The target is the Antitoxin Xre/MbcA/ParS-like toxin-binding domain-containing protein from Nocardiaceae.

Target sequence: MATSRQPDLDIAKRLILDSLVVVDSTEVARILAPTAAASTLSVAQKRRLAGELIGLPVGARPNYLYPLFQFDTGPHKIHDVVRHANRRLFVNEDPYGAASWWLTPTDMLDGNSPLEDLEAGQLTEIAVDNVIDHARQGM

Starting minibinder sequence: MSEERVRELLKGLGVTSEIVFESTVNMVMNYLEKKDYANAVGILEDAAEDEGVDYAEFVAAQQ

A model of the two together, with the target as the first chain:
Amino acid sequence: MATSRQPDLDIAKRLILDSLVVVDSTEVARILAPTAAASTLSVAQKRRLAGELIGLPVGARPNYLYPLFQFDTGPHKIHDVVRHANRRLFVNEDPYGAASWWLTPTDMLDGNSPLEDLEAGQLTEIAVDNVIDHARQGM
Amino acid sequence: MSEERVRELLKGLGVTSEIVFESTVNMVMNYLEKKDYANAVGILEDAAEDEGVDYAEFVAAQQ
């Protein structure tokens, strides 16, 4: 039986993918468990399904691509603040929406995106909560 | 290895979460499509380990 026809990624998903450096699940395993036994091959899947890690689905079956910014490669972990934010964003249910949140400038962060503050070492869990809570208020 | 066989293996291993089950099927099938049989089996071994099962012994017992 032929594999199902892939629907094309829509333009918005393409733009999000093009805005990020992404890696596949094999590279995630190398980052998170560089010396572990073969039983860590599914670590990307486990973290994605736990809501800790954004995995962007591509194609009909799909494959997943993981934004590299999420990893603190020195200690071989997902940044603590990233896990916190991702769980609040329900990233397994809406991974492209969550990625968009990371990329979107906000006045709550003085015009920076959450990603910009993360990369500058300035993003805290409290700031994440403030940004998310503010967006949910009817002001 | 067919998708039907992969699904049978995961059921036999005791994978009951629908979300975990379907995601694991997709990972295995993606590796099989690329003829990356070592990684396809690696995913099944990881799933077995999560259920406390030795994959090779499980498969041998199904003969």

All structures and binding changes described here are computational predictions, and none has been confirmed by measurement.

## Candidate 1: E33N

Glu33, on the binder's second helix, only grazes the target's Arg61. What happens when it becomes a shorter, neutral asparagine?

Prediction: The candidate underperforms the starting design in silico and is dropped. It has no reliable pose to inspect, but the glutamate may offer a useful attraction to the positive arginine even without close contact.

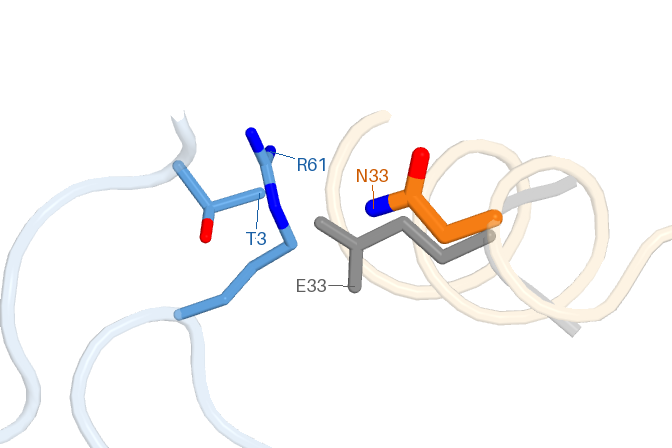
E33N overlaid on the earlier pose near target Thr3 and Arg61, with the old side chain gray, the new one orange and target residues blue. Here and below, any dashes link polar atoms that lie close in one sampled model; a bond that most other predictions lack is treated as absent in the text.

## Candidate 2: N39R+D50I

On the binder's third helix, Asn39 rests against target Leu41, and Asp50 forms a salt bridge with target Lys46. How do arginine and isoleucine fare in their places?

Prediction: The pair comes out behind the starting design, with no dependable pose. Isoleucine cannot keep the salt bridge, and arginine may be awkward beside a leucine, so either could be responsible.

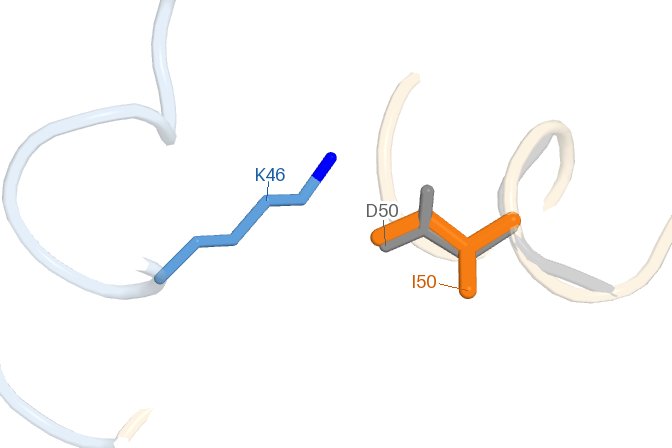
D50I overlaid on the earlier pose, beside target Lys46.

## Candidate 3: N26D+I43V

Binder Asn26, on the second helix, lies against target Arg61 and hydrogen-bonds to its side chain and backbone. Binder Ile43, on the third, touches target Leu41. What do aspartate and valine do here?

Prediction: This candidate is predicted to bind more tightly and becomes the best design so far. Asp26 makes a salt bridge with Arg61, and the smaller Val43 still reaches Leu41. Binder Met27 also meets Leu41, and binder Asn30 bonds to the Arg61 backbone. Hydrogen bonds are lost from binder Tyr31 to target Ser25 and Thr26, and from binder Asp46 to the side chain of target Ser42. The new charge pair is a plausible source of the gain, though this comparison cannot separate the mutations.

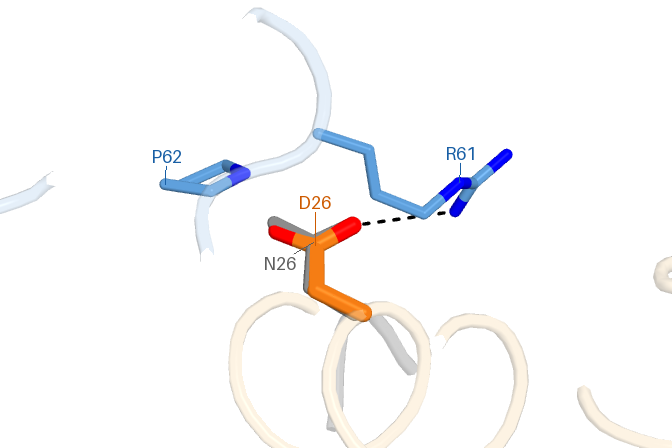
N26D with target Arg61 and Pro62.

## Candidate 4: V25N+V43L

Binder Val25, on the second helix, brushes target Arg61, while binder Val43 sits against target Leu41. What if they become asparagine and leucine?

Prediction: The result is inferior by the score, so both valines stay. Asn25 still hardly reaches Arg61. Leu43 touches target Leu41 and Ser42, but binder Met27 loses its contact with Leu41. The leucine may displace its neighbor, or asparagine may suit the helix poorly.

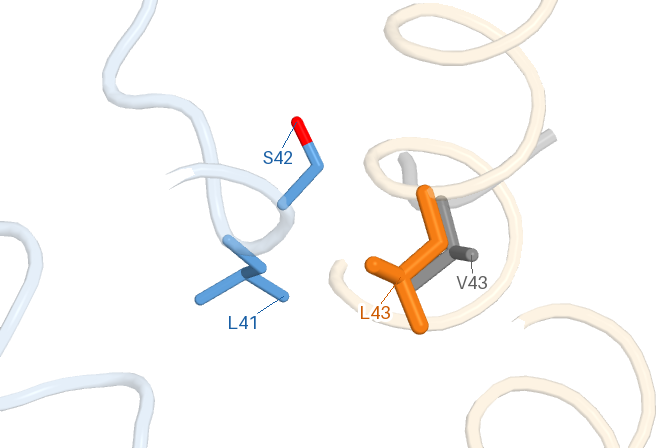
V43L with target Leu41 and Ser42.

## Candidate 5: V20Q+T24Q

On the binder's second helix, Val20 skims target Gln45 and Leu49, and Thr24 hydrogen-bonds to that same Gln45. How does a glutamine at each position compare?

Prediction: It falls far behind the best design so far, and its placement is uncertain. Two longer side chains may not fit where short ones approach Gln45.

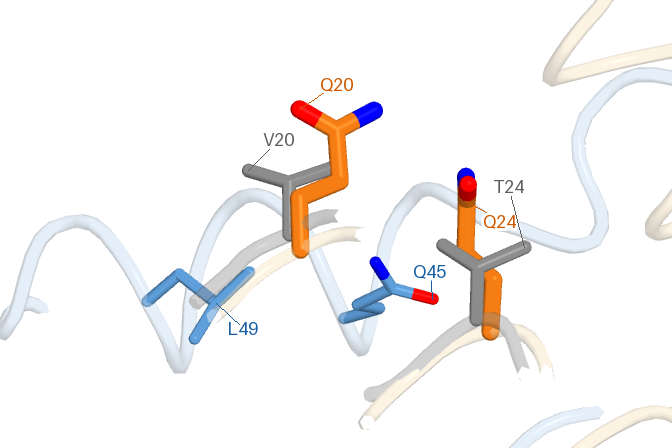
V20Q+T24Q with target Gln45 and Leu49.

## Candidate 6: S23Y

Binder Ser23, also on the second helix, nestles against target Gln45 and hydrogen-bonds to it and to target Arg48. What does tyrosine do there?

Prediction: The mutation is predicted to be severely damaging. No trustworthy pose emerges, but the ring is probably too bulky and would carry the hydroxyl far from where serine holds it.

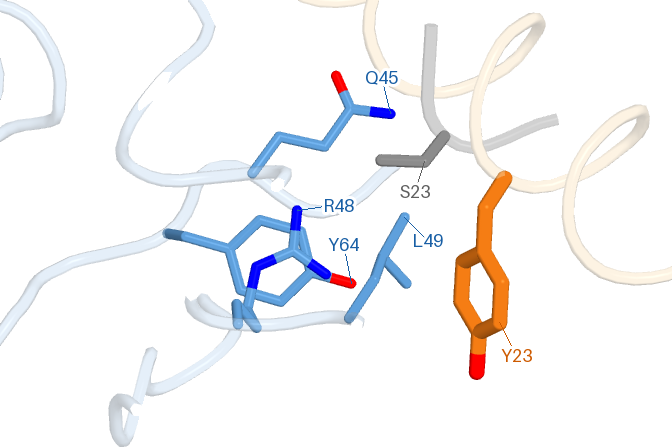
S23Y with target Gln45, Arg48, Leu49 and Tyr64.

## Candidate 7: E3A+D50E

Binder Glu3, on the first helix, forms a salt bridge with target Arg61, as binder Asp50 does with target Lys46. What follows from removing one acid and lengthening the other?

Prediction: The candidate is predicted to bind much more weakly, with no clear docking arrangement. Alanine cannot pair with Arg61, and glutamate may misplace its charge near Lys46. Their separate costs are unknown.

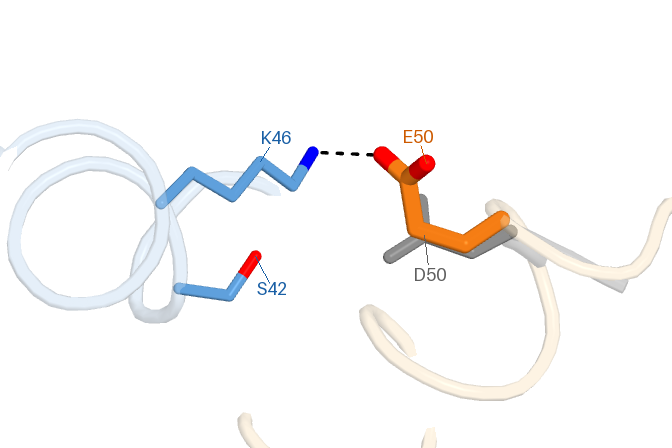
D50E with target Ser42 and Lys46.

## Candidate 8: D26G

Binder Asp26 lies against target Arg61 and pairs with its charge. What happens with glycine, which has no side chain?

Prediction: It underperforms by a wide margin in silico. The complex cannot be modelled reliably, but glycine gives up the salt bridge and probably loosens the helix too.

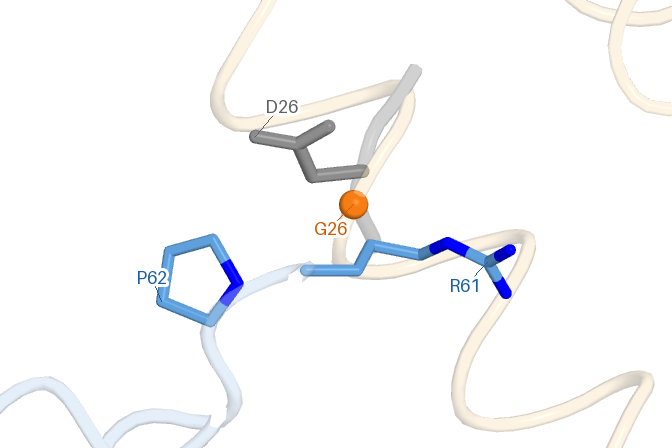
D26G with target Arg61 and Pro62.

## Candidate 9: Y31F+N39S

Binder Tyr31, on the second helix, now only grazes target Ser25, Thr26 and Leu41, while binder Asn39 rests on that leucine. What comes of trimming them to phenylalanine and serine?

Prediction: The pair comes out ahead, and both mutations are carried forward. Phe31 stays in faint contact with Ser25 and Thr26, Ser39 scarcely reaches Leu41, and binder Asp46 gains packing against target Ser42. Less bulk may let the third helix settle better, though neither mutation can be credited alone.

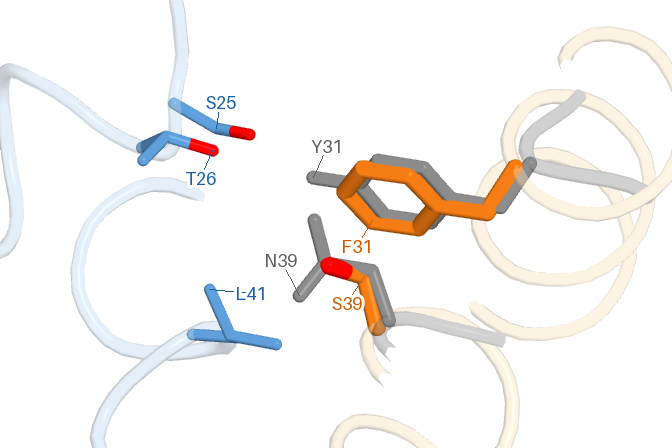
Y31F+N39S with target Ser25, Thr26 and Leu41.

## Candidate 10: D46H

Binder Asp46, on the third helix, hydrogen-bonds to target Ser39 and to the backbone of target Leu41 and Ser42, also resting against the latter. How does histidine do in this role?

Prediction: It is far inferior by the score and yields no convincing pose. A compact carboxylate is well suited to accepting backbone hydrogen bonds at the start of a helix, a job the larger ring probably cannot do.

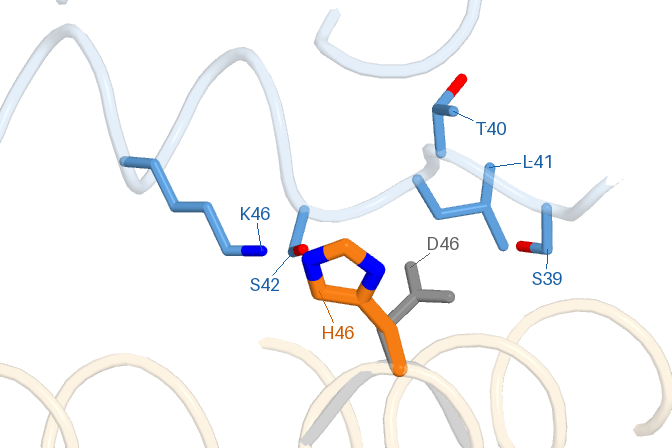
D46H overlaid on the earlier pose, with target Ser39, Thr40, Leu41, Ser42 and Lys46.

## Candidate 11: S39M

The binder's Ser39 makes only glancing contact with target Leu41. What does a long, hydrophobic methionine change?

Prediction: The candidate is predicted to bind more weakly, so serine stays. Met39 does pack against Leu41, so the contacts alone do not explain the loss. Extra bulk here may cost more than the contact returns.

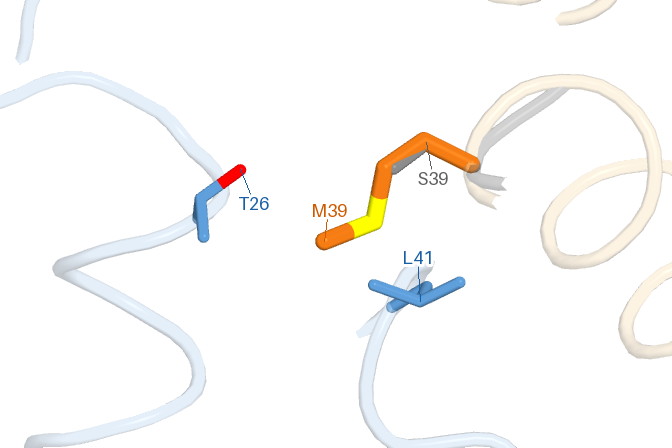
S39M with target Thr26 and Leu41.

## Candidate 12: T24S+M27Y

Binder Thr24 hydrogen-bonds to target Gln45. One helical turn along, binder Met27 lightly touches target Ser25, Leu41 and Ser42. What if they become serine and tyrosine?

Prediction: The pair lands far behind the best design so far, without a settled pose. A rigid ring may crowd a space that flexible methionine adapts to, though losing threonine's methyl could also matter.

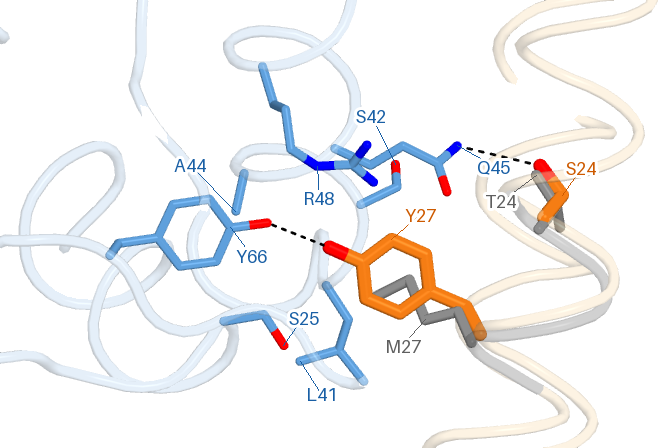
T24S+M27Y with nearby target residues, including Ser25, Leu41, Ser42 and Gln45.

## Candidate 13: D26K+D50A

Binder Asp26 and Asp50 form salt bridges with target Arg61 and Lys46, respectively. How does the design respond to lysine at the first position and alanine at the second?

Prediction: The combination is predicted to be highly damaging. Its geometry is unresolved, but neither bridge can survive, and the new lysine probably repels Arg61.

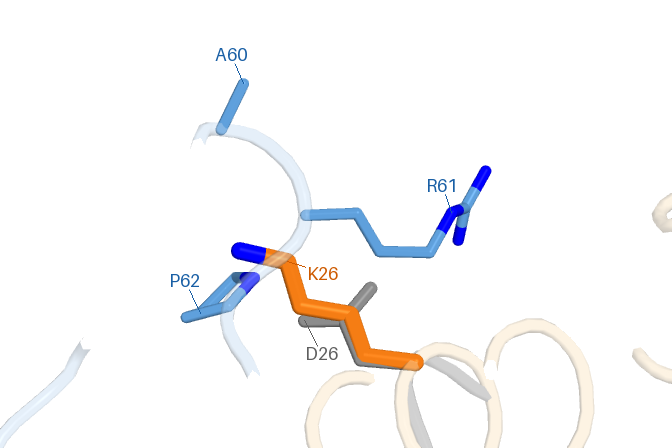
D26K overlaid on the earlier pose, with target Ala60, Arg61 and Pro62.

## Candidate 14: D46A

Binder Asp46 bonds to target Ser39 and the backbone of target Leu41 and Ser42. What about a small, helix-friendly alanine?

Prediction: It underperforms heavily in silico, with no reliable placement. Since both a smaller and a larger replacement fare badly, the aspartate's hydrogen bonds are likely what counts.

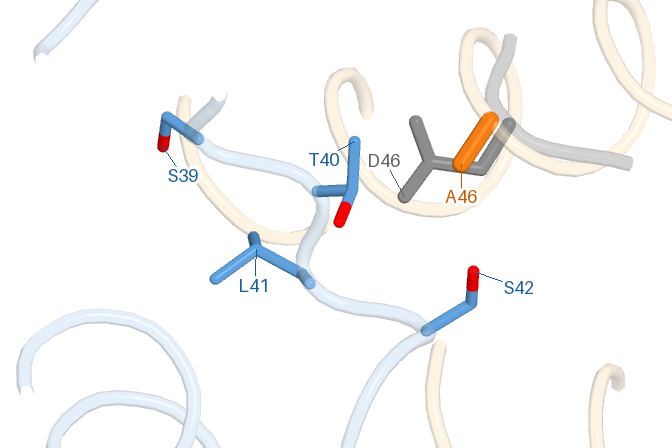
D46A with target Ser39, Thr40, Leu41 and Ser42.

## Candidate 15: Y37E

Binder Tyr37, on the third helix, has no lasting contact with the target. Does glutamate make a difference?

Prediction: The mutation is predicted to be advantageous and joins the best design so far. Glu37 makes no consistent contact either, and binder Val20 loses packing against target Leu49, so the contacts do not explain the gain. Added negative charge may complement this positive site from a distance.

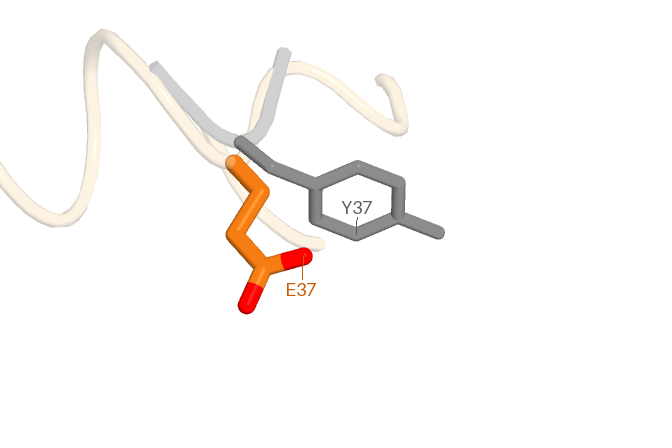
Y37E, with no target residue close enough to draw.

## Candidate 16: D26A

Binder Asp26 still leans on target Arg61 and forms a salt bridge with it. How does alanine compare?

Prediction: Binding is predicted to be much weaker, and no firm pose is found. Alanine favors helices, so the loss points to the missing carboxylate more than to backbone flexibility.

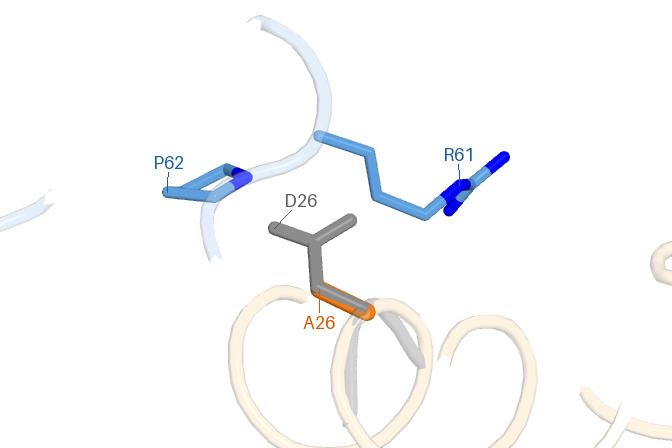
D26A overlaid on the earlier pose, with target Arg61 and Pro62.

## Candidate 17: D26G

With Y31F, N39S and Y37E now in place, what happens when glycine replaces binder Asp26, the partner of target Arg61?

Prediction: It again comes out far behind. Gly26 hardly touches target Arg61 and Pro62, and binder Glu33 picks up a salt bridge to Arg61 as binder Glu3 loses one. Binder Thr24 gains a backbone hydrogen bond to target Gln45, and binder Met27 meets target Ser42. These adjustments apparently cannot replace the aspartate.

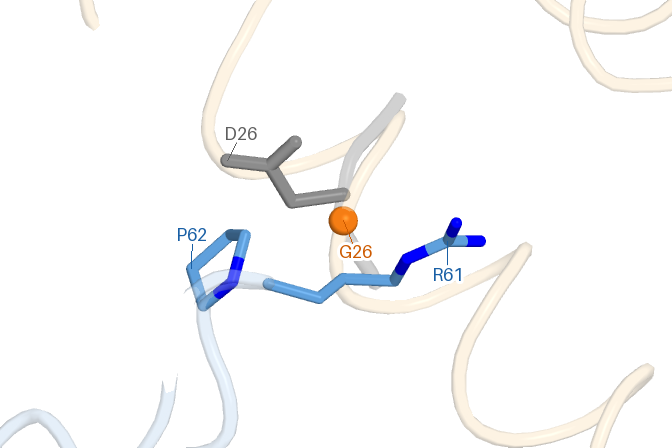
D26G with target Arg61 and Pro62.

## Candidate 18: S39A+E49S

On the third helix, binder Ser39 brushes target Leu41, and binder Glu49 just reaches the target's own Ser39. What do alanine and serine change?

Prediction: The pair is predicted to be tolerated, ranking about level, and is not adopted. Ala39 still skims Leu41, Ser49 has no stable contact, and binder Asp46 loses packing against target Ser39. Neither replaced side chain seems to contribute much.

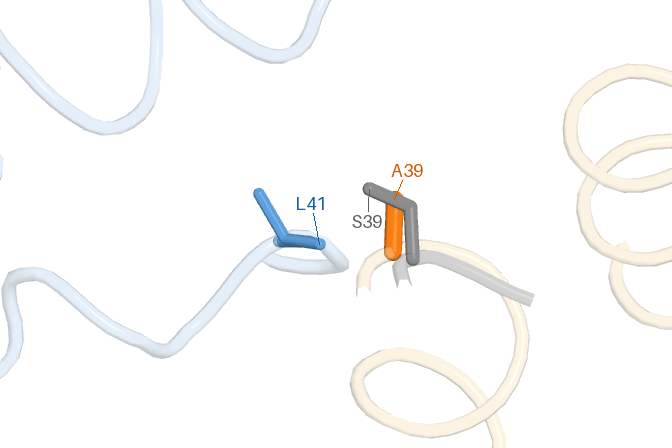
S39A with target Leu41.

## Candidate 19: S23D

Binder Ser23 hydrogen-bonds to target Gln45 and Arg48 and sits against the glutamine. What happens when it becomes aspartate?

Prediction: The candidate outperforms the best design so far in silico and is kept. Asp23 preserves the contacts with Gln45, forms a salt bridge with Arg48 and packs against target Leu49, which binder Ile19 no longer does. Unlike tyrosine, aspartate probably adds a matching charge while staying small enough to fit.

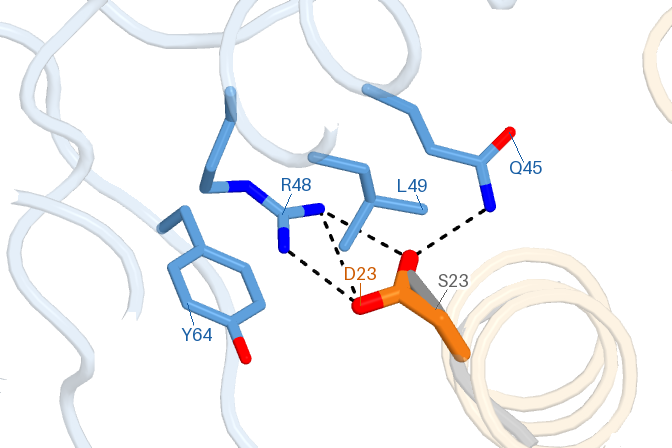
S23D with target Gln45, Arg48, Leu49 and Tyr64.

## The final design

Candidate 19 is the overall best, carrying S23D+N26D+Y31F+Y37E+N39S+I43V. It is far superior to the starting design by the score, and its interface is modelled with confidence.

Final sequence: MSEERVRELLKGLGVTSEIVFEDTVDMVMNFLEKKDEASAVGVLEDAAEDEGVDYAEFVAAQQ

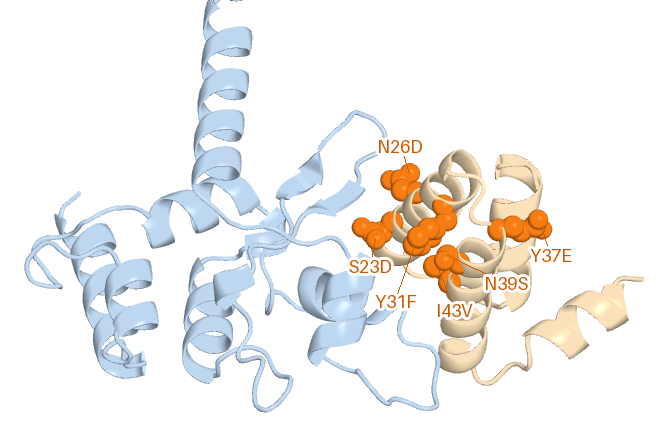
The final complex, with the target pale blue, the binder pale orange and side chains that differ from the start as orange spheres.

## What this target wants from a binder

The predictions favor short acidic side chains at binder positions 23, 26 and 46. Asp23 pairs with target Arg48, Asp26 pairs with target Arg61, and Asp46 bonds to the backbone of target Leu41 and Ser42. Single mutations support each of these choices.

Around them, binder Glu3 and Asp50 bridge to target Arg61 and Lys46, while binder Thr24 and Met27 engage target Gln45. These four change only in pairs, so their individual worth is less certain. Binder Met29 and Asn30 also lie against target Arg61, with Asn30 bonding to target Pro62 and Asn63, but neither is varied.

Near target Leu41, the predictions lean toward small binder residues: serine or alanine at 39 and, more tentatively, valine at 43. Away from the interface, they prefer glutamate to tyrosine at 37. They disfavor a bulky ring at 23, long side chains at 39, and removing the acid at 26 or 46.